# Side-chain swaps in an antibody Fv against a DUF951 protein

The target is a DUF951 domain-containing protein from Veillonellaceae: MKFIQFRIGDIVQMKKKHPCGSQEWEVLQLGSDMRIKCRGCGHIVLIPRPKFLKGAKKVLNRDVTKDTPLAERSEESTEG

The starting Fv, with its heavy chain (HC) and light chain (LC) each numbered sequentially: VH: QVQLVQSGAEVKKPGSSVKVSCKASGYKLKKFPTHWVRQAPGQGLEWMGEILLAWGTVDYNQRFKGRVTITADESTSTAYMELSSLRSEDTAVYYCARTEIGKGSGFKIWGQGTLVTVSS VL: DIVMTQTPLSLSVTPGQPASISCRSSQSVQVSKYTTYLHWYLQKPGQSPQLLIYEASKRASGVPDRFSGSGSGTDFTLKISRVEAEDVGVYYCMQHLEIPITFGQGTKLEIK

Every structure and outcome here comes from prediction, and none has been measured.

Trial 1. Q: What do HC A54M in CDR-H2 and LC H96Q in CDR-L3 do to the starting design, our first baseline? A: Predicted binding is far weaker. In the baseline, HC A54 rests against target P19, and LC H96 hydrogen-bonds to target K37. The variant cannot be placed reliably, so its contacts offer no explanation.

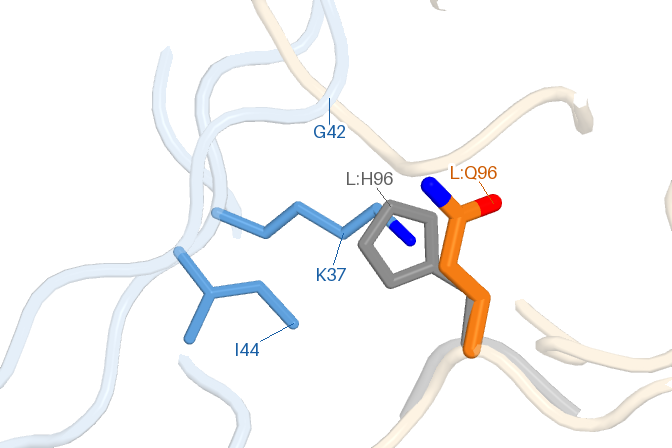
LC H96Q, laid onto the earlier pose, with the old side chain gray, the new one orange, and target K37, G42 and I44 blue. Throughout, dashed lines are the polar contacts of just the one model drawn; a bond that most other predictions lack is treated as absent in the text.

Trial 2. Q: How does HC K31Y in CDR-H1 fare alongside LC E98M in CDR-L3? A: The modelled interface deteriorates sharply. HC Y31 still meets target P19 but loses the lysine's backbone hydrogen bond to target C20. LC M98 lies against target R35 without the glutamate's salt bridge. Either loss could matter.

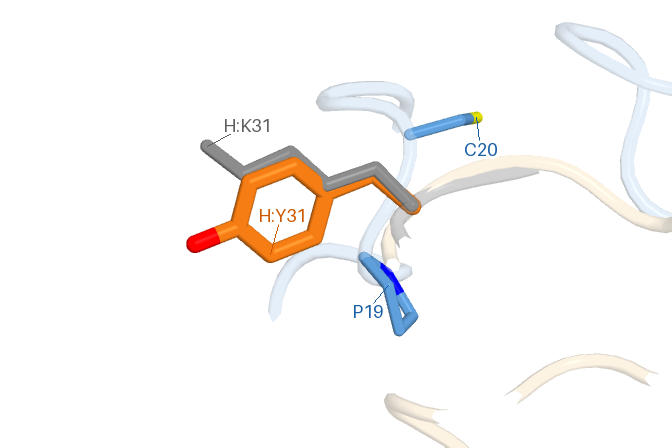
HC K31Y beside target P19 and C20.

Trial 3. Q: What follows from LC T35N in CDR-L1? A: Predicted binding is weaker. Both residues touch and hydrogen-bond to E26 on a target strand, so the contacts leave the difference unexplained.

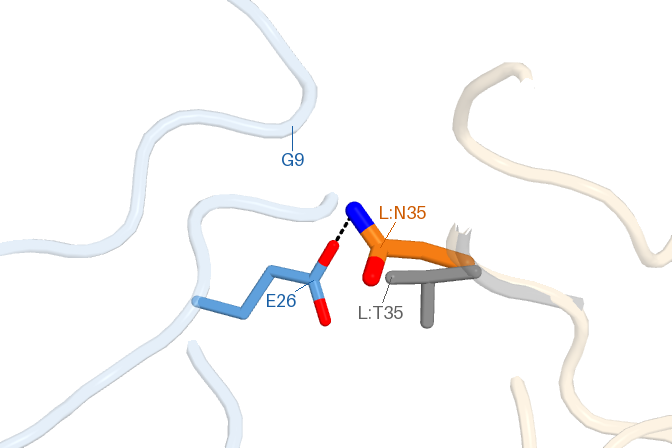
LC T35N with target G9 and E26.

Trial 4. Q: What about HC T99S in CDR-H3 with LC V31E in CDR-L1? A: The modelled interface deteriorates badly, and no dependable pose emerges. In the baseline, HC T99 touches target C41 and bonds to its backbone, while LC V31 sits against target I8, E26 and L28. A glutamate there might repel target E26, though the swaps are not tested apart.

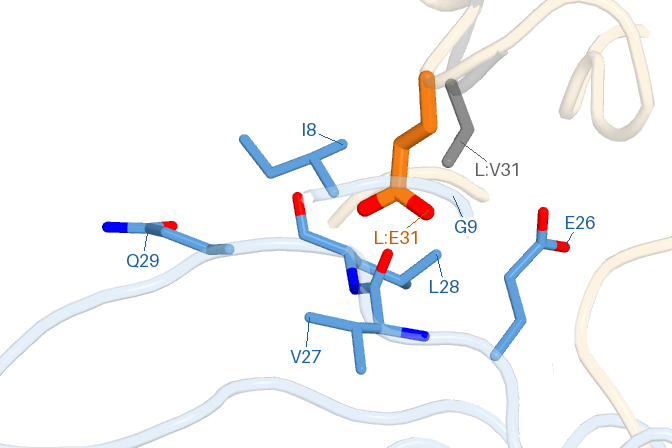
LC V31E, laid onto the earlier pose, near target I8, E26 and L28.

Trial 5. Q: How does CDR-H2 respond to HC L52F plus HC W55Y? A: Predicted binding is much weaker, and the variant's placement is uncertain. Baseline HC L52 touches target H43, while HC W55 spans target H18, P19, W25, H43 and V45. Enlarging one side chain and shrinking the other may spoil their shared fit.

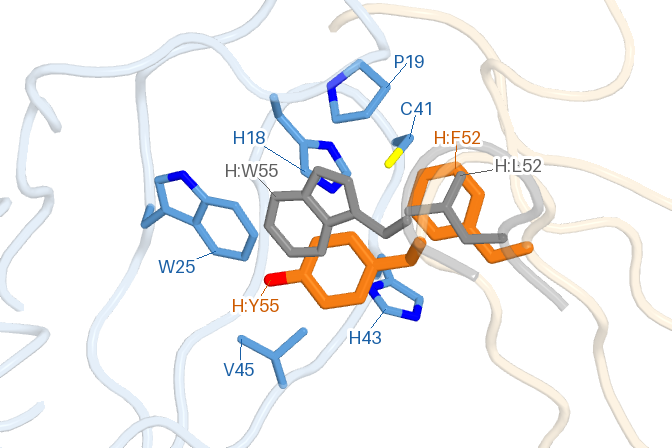
HC L52F and W55Y among target H18, P19, W25, H43 and V45.

Trial 6. Q: What happens with HC E50Q in CDR-H2 and LC T35R? A: The modelled interface deteriorates greatly, leaving no trustworthy pose. HC E50 only grazes target H43, whereas LC T35 hydrogen-bonds to target E26. Arginine complements that glutamate in charge but may be too long, and the HC swap could also be responsible.

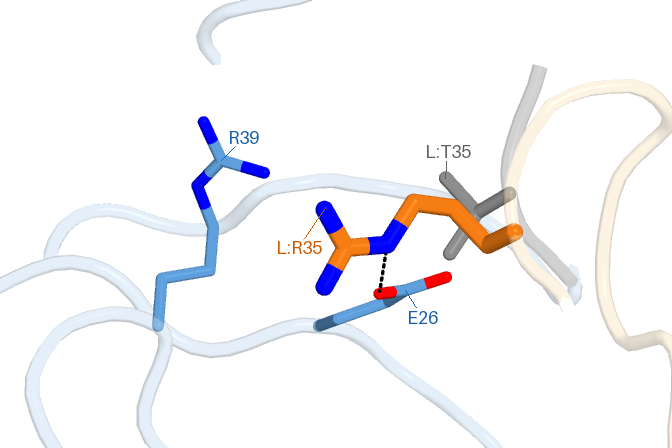
LC T35R near target E26 and R39.

Trial 7. Q: What comes of HC T99V together with LC L97V in CDR-L3? A: Predicted binding is stronger, and both swaps enter the baseline. HC V99 stays against target C41 without threonine's hydrogen bond. LC V97 keeps its backbone bond to target R35, though it and LC Y37 lose touch with target L28. Backbone bonds from HC K103 to target G40 and HC G104 to target R39 also disappear. These losses do not explain the gain. A nonpolar neighbour may suit the cysteine, but neither swap can be credited alone.

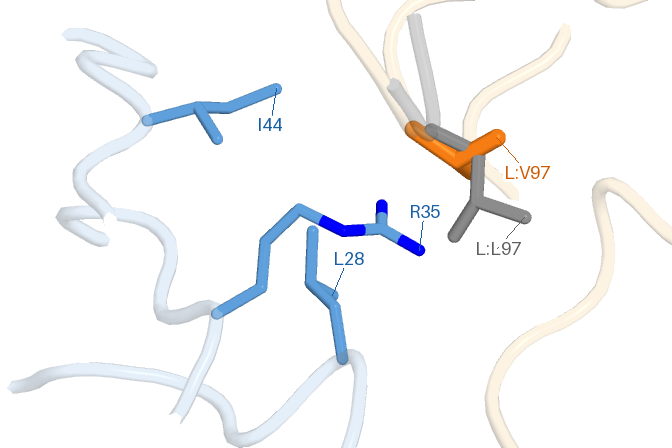
LC L97V with target L28, R35 and I44.

Trial 8. Q: Where do HC W55F and the CDR-L1 swap LC Q30N lead? A: The modelled interface deteriorates. HC F55 keeps most of tryptophan's partners but no longer reaches target W25. HC T57 gains a hydrogen bond to target H43, and LC Y37 regains target L28. Neither residue at LC 30 makes lasting target contact, so the smaller ring is the likelier cause.

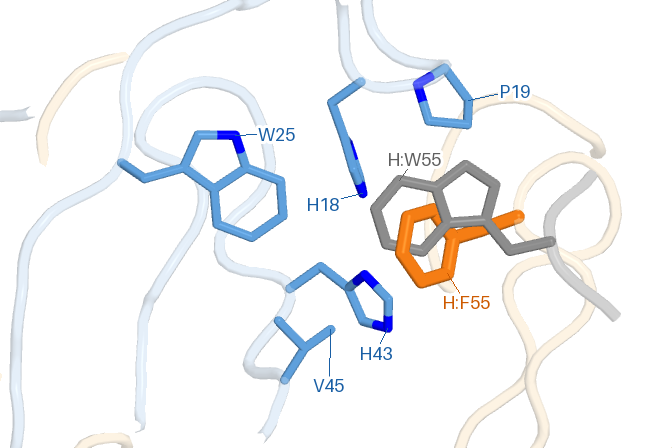
HC W55F with target H18, P19, W25, H43 and V45.

Trial 9. Q: What is the effect of HC I101G in CDR-H3? A: The modelled interface improves, and the swap is carried forward. Both residues merely brush target G40, so contacts give no clear reason. Glycine may let the binder loop bend more comfortably.

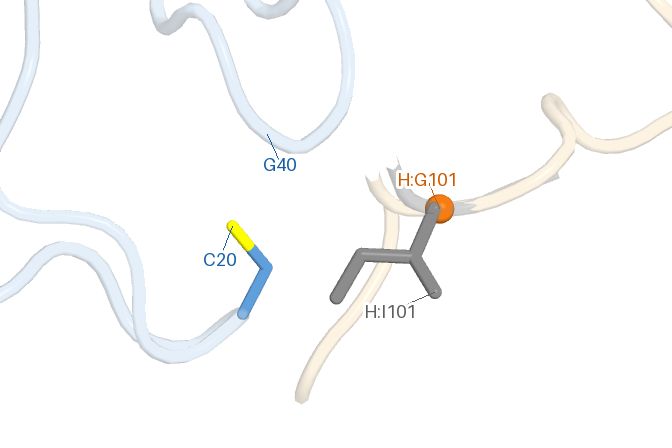
HC I101G near target C20 and G40.

Trial 10. Q: How does HC K31Y behave on its own? A: Predicted binding is far weaker. Tyrosine again keeps target P19 and loses the backbone bond to target C20, which suggests that the side chain influences how the main chain lies. Elsewhere, HC L52 leaves target H18 and P19, while HC W55 gains target V45 and LC E98 forms a salt bridge with target R35.

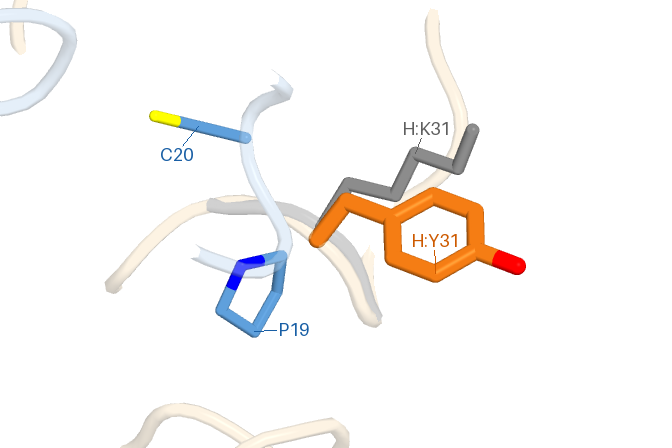
HC K31Y with target P19 and C20.

Trial 11. Q: What does LC V97Q do? A: The modelled interface deteriorates. The backbone bond to target R35 survives, but neighbouring LC H96 loses contact with target I44. A longer, polar side chain may seat this loop less well against the target's strands.

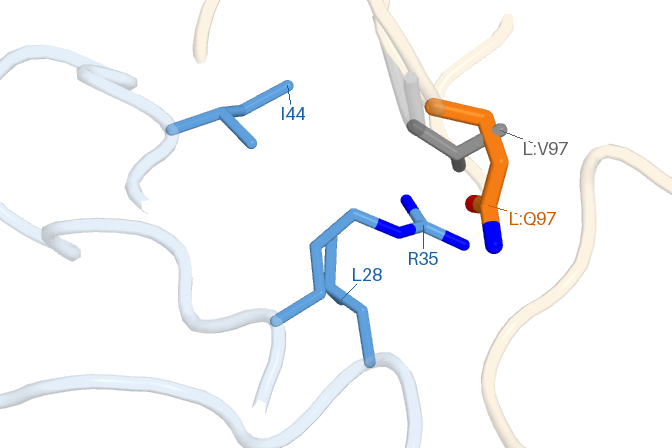
LC V97Q beside target L28, R35 and I44.

Trial 12. Q: What if HC K31V is paired with HC L52T? A: Predicted binding is much weaker. HC V31 touches target C20 but lacks the backbone bond and the contact with target P19. HC T52 hydrogen-bonds to target H43 yet gives up leucine's reach to target H18 and P19. HC F32 also leaves target C20, and HC W55 leaves target P19, so the pair seems to loosen the hold on this target loop.

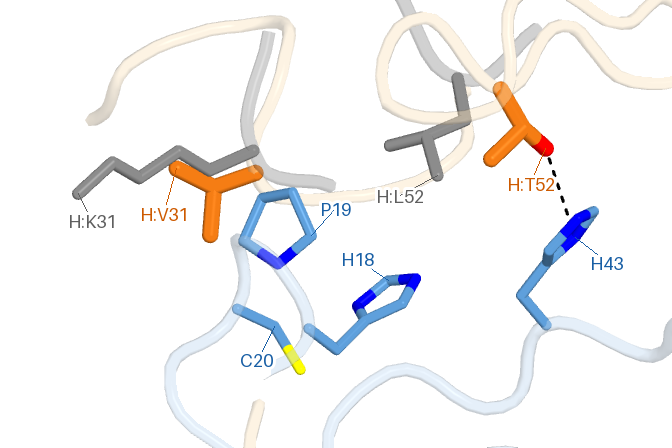
HC K31V and L52T around target H18, P19, C20 and H43.

Trial 13. Q: How do LC H96D and LC V97I fare together? A: The modelled interface deteriorates sharply. LC D96 forms a salt bridge with target K37, but loses histidine's hydrogen bond to the target G42 backbone and its packing against target G42 and I44. LC I97 retains the backbone bond to target R35, and packing shifts elsewhere in both chains. The missing ring is a plausible cause, though isoleucine may contribute.

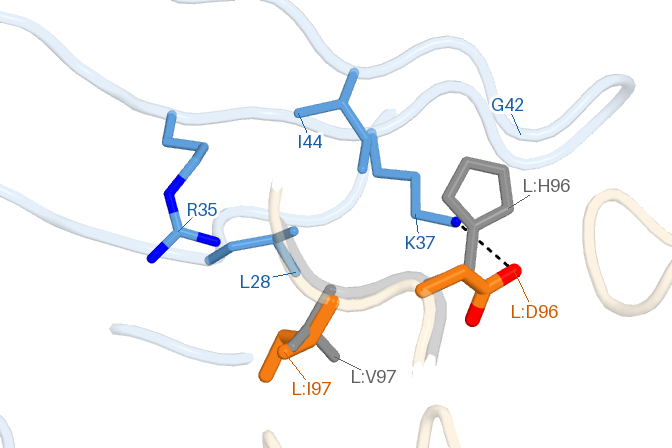
LC H96D and V97I with target R35, K37, G42 and I44.

Trial 14. Q: What results from HC A54G? A: Predicted binding is stronger, and the swap joins the baseline. Alanine presses on target P19, whereas glycine only skims it. HC L52 leaves target H18 and P19, and HC W55 gains target V45. Removing the methyl group may let the tryptophan settle better, although that added contact also appears in variants that fare worse.

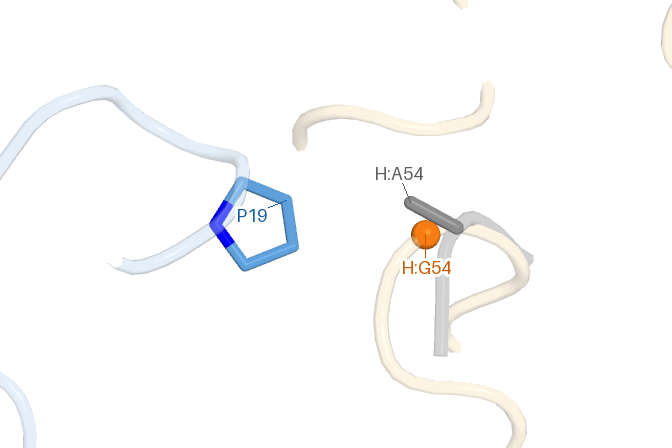
HC A54G next to target P19.

Trial 15. Q: And HC K31F? A: The modelled interface deteriorates. Phenylalanine keeps target P19 but, like tyrosine and valine, loses the backbone bond to target C20. Lysine's flexible, unbranched chain may allow the geometry that bond needs.

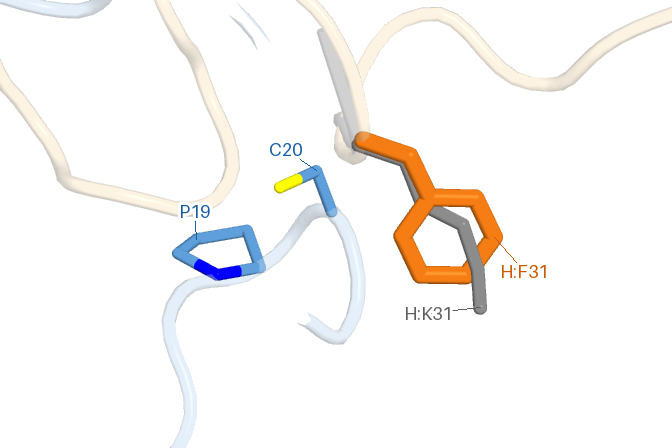
HC K31F beside target P19 and C20.

Trial 16. Q: What does LC H96E bring? A: Predicted binding is weaker. Glutamate forms a salt bridge with target K37, and LC E98 gains one with target R35. As with aspartate, however, histidine's contacts with target G42 and I44 vanish. Charge pairing apparently does not make up for the ring's fit.

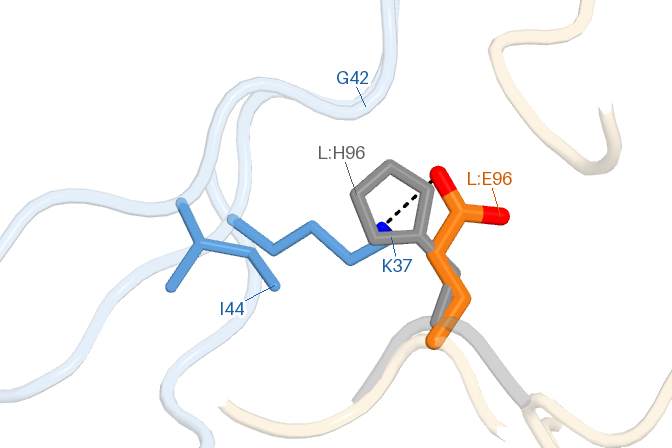
LC H96E with target K37, G42 and I44.

The best design overall is that of trial 14, carrying HC A54G, T99V and I101G with LC L97V. Its modelled interface is confidently placed, and its predicted binding is far stronger than the start's.

Its sequence: VH: QVQLVQSGAEVKKPGSSVKVSCKASGYKLKKFPTHWVRQAPGQGLEWMGEILLGWGTVDYNQRFKGRVTITADESTSTAYMELSSLRSEDTAVYYCARVEGGKGSGFKIWGQGTLVTVSS VL: DIVMTQTPLSLSVTPGQPASISCRSSQSVQVSKYTTYLHWYLQKPGQSPQLLIYEASKRASGVPDRFSGSGSGTDFTLKISRVEAEDVGVYYCMQHVEIPITFGQGTKLEIK

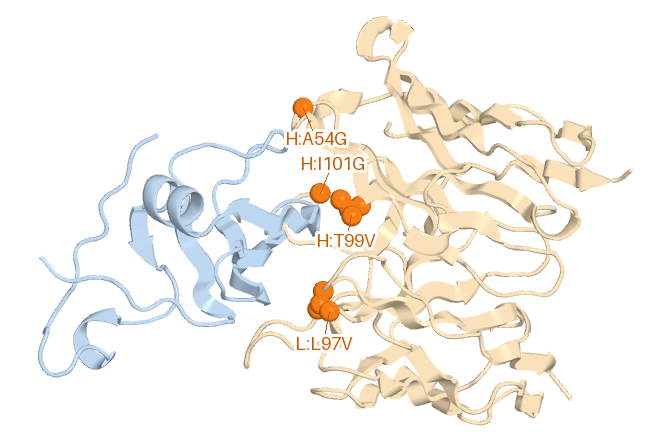
The whole final complex, with the target pale blue, the binder pale orange, and side chains that differ from the start as orange spheres.

Around the target's loops, the predictions favor lysine at HC 31, with its backbone bonded to target C20, and a backbone bond from HC G102 to target G40. Nonpolar HC F32, P33 and V99 gather around target C41, and HC L52 meets target H43. The broad ring of HC W55 covers the patch from target P19 to W25 and V45. Glycine is favored at HC 54 and 101, where it makes little contact.

Along the target's strands, the favored design sets LC V31 against target E26 and L28, with the hydroxyl-bearing LC T35 and Y37 hydrogen-bonded to target E26. Histidine at LC 96 links target K37, G42 and I44, beside a compact LC V97 whose backbone bonds to target R35.

The predictions argue against aromatic rings at HC 31, acids at LC 96, asparagine at LC 35, glutamine at LC 97 and, less certainly, smaller rings at HC 55. In these models, an added salt bridge or hydrogen bond is a poor trade when it costs an existing close fit.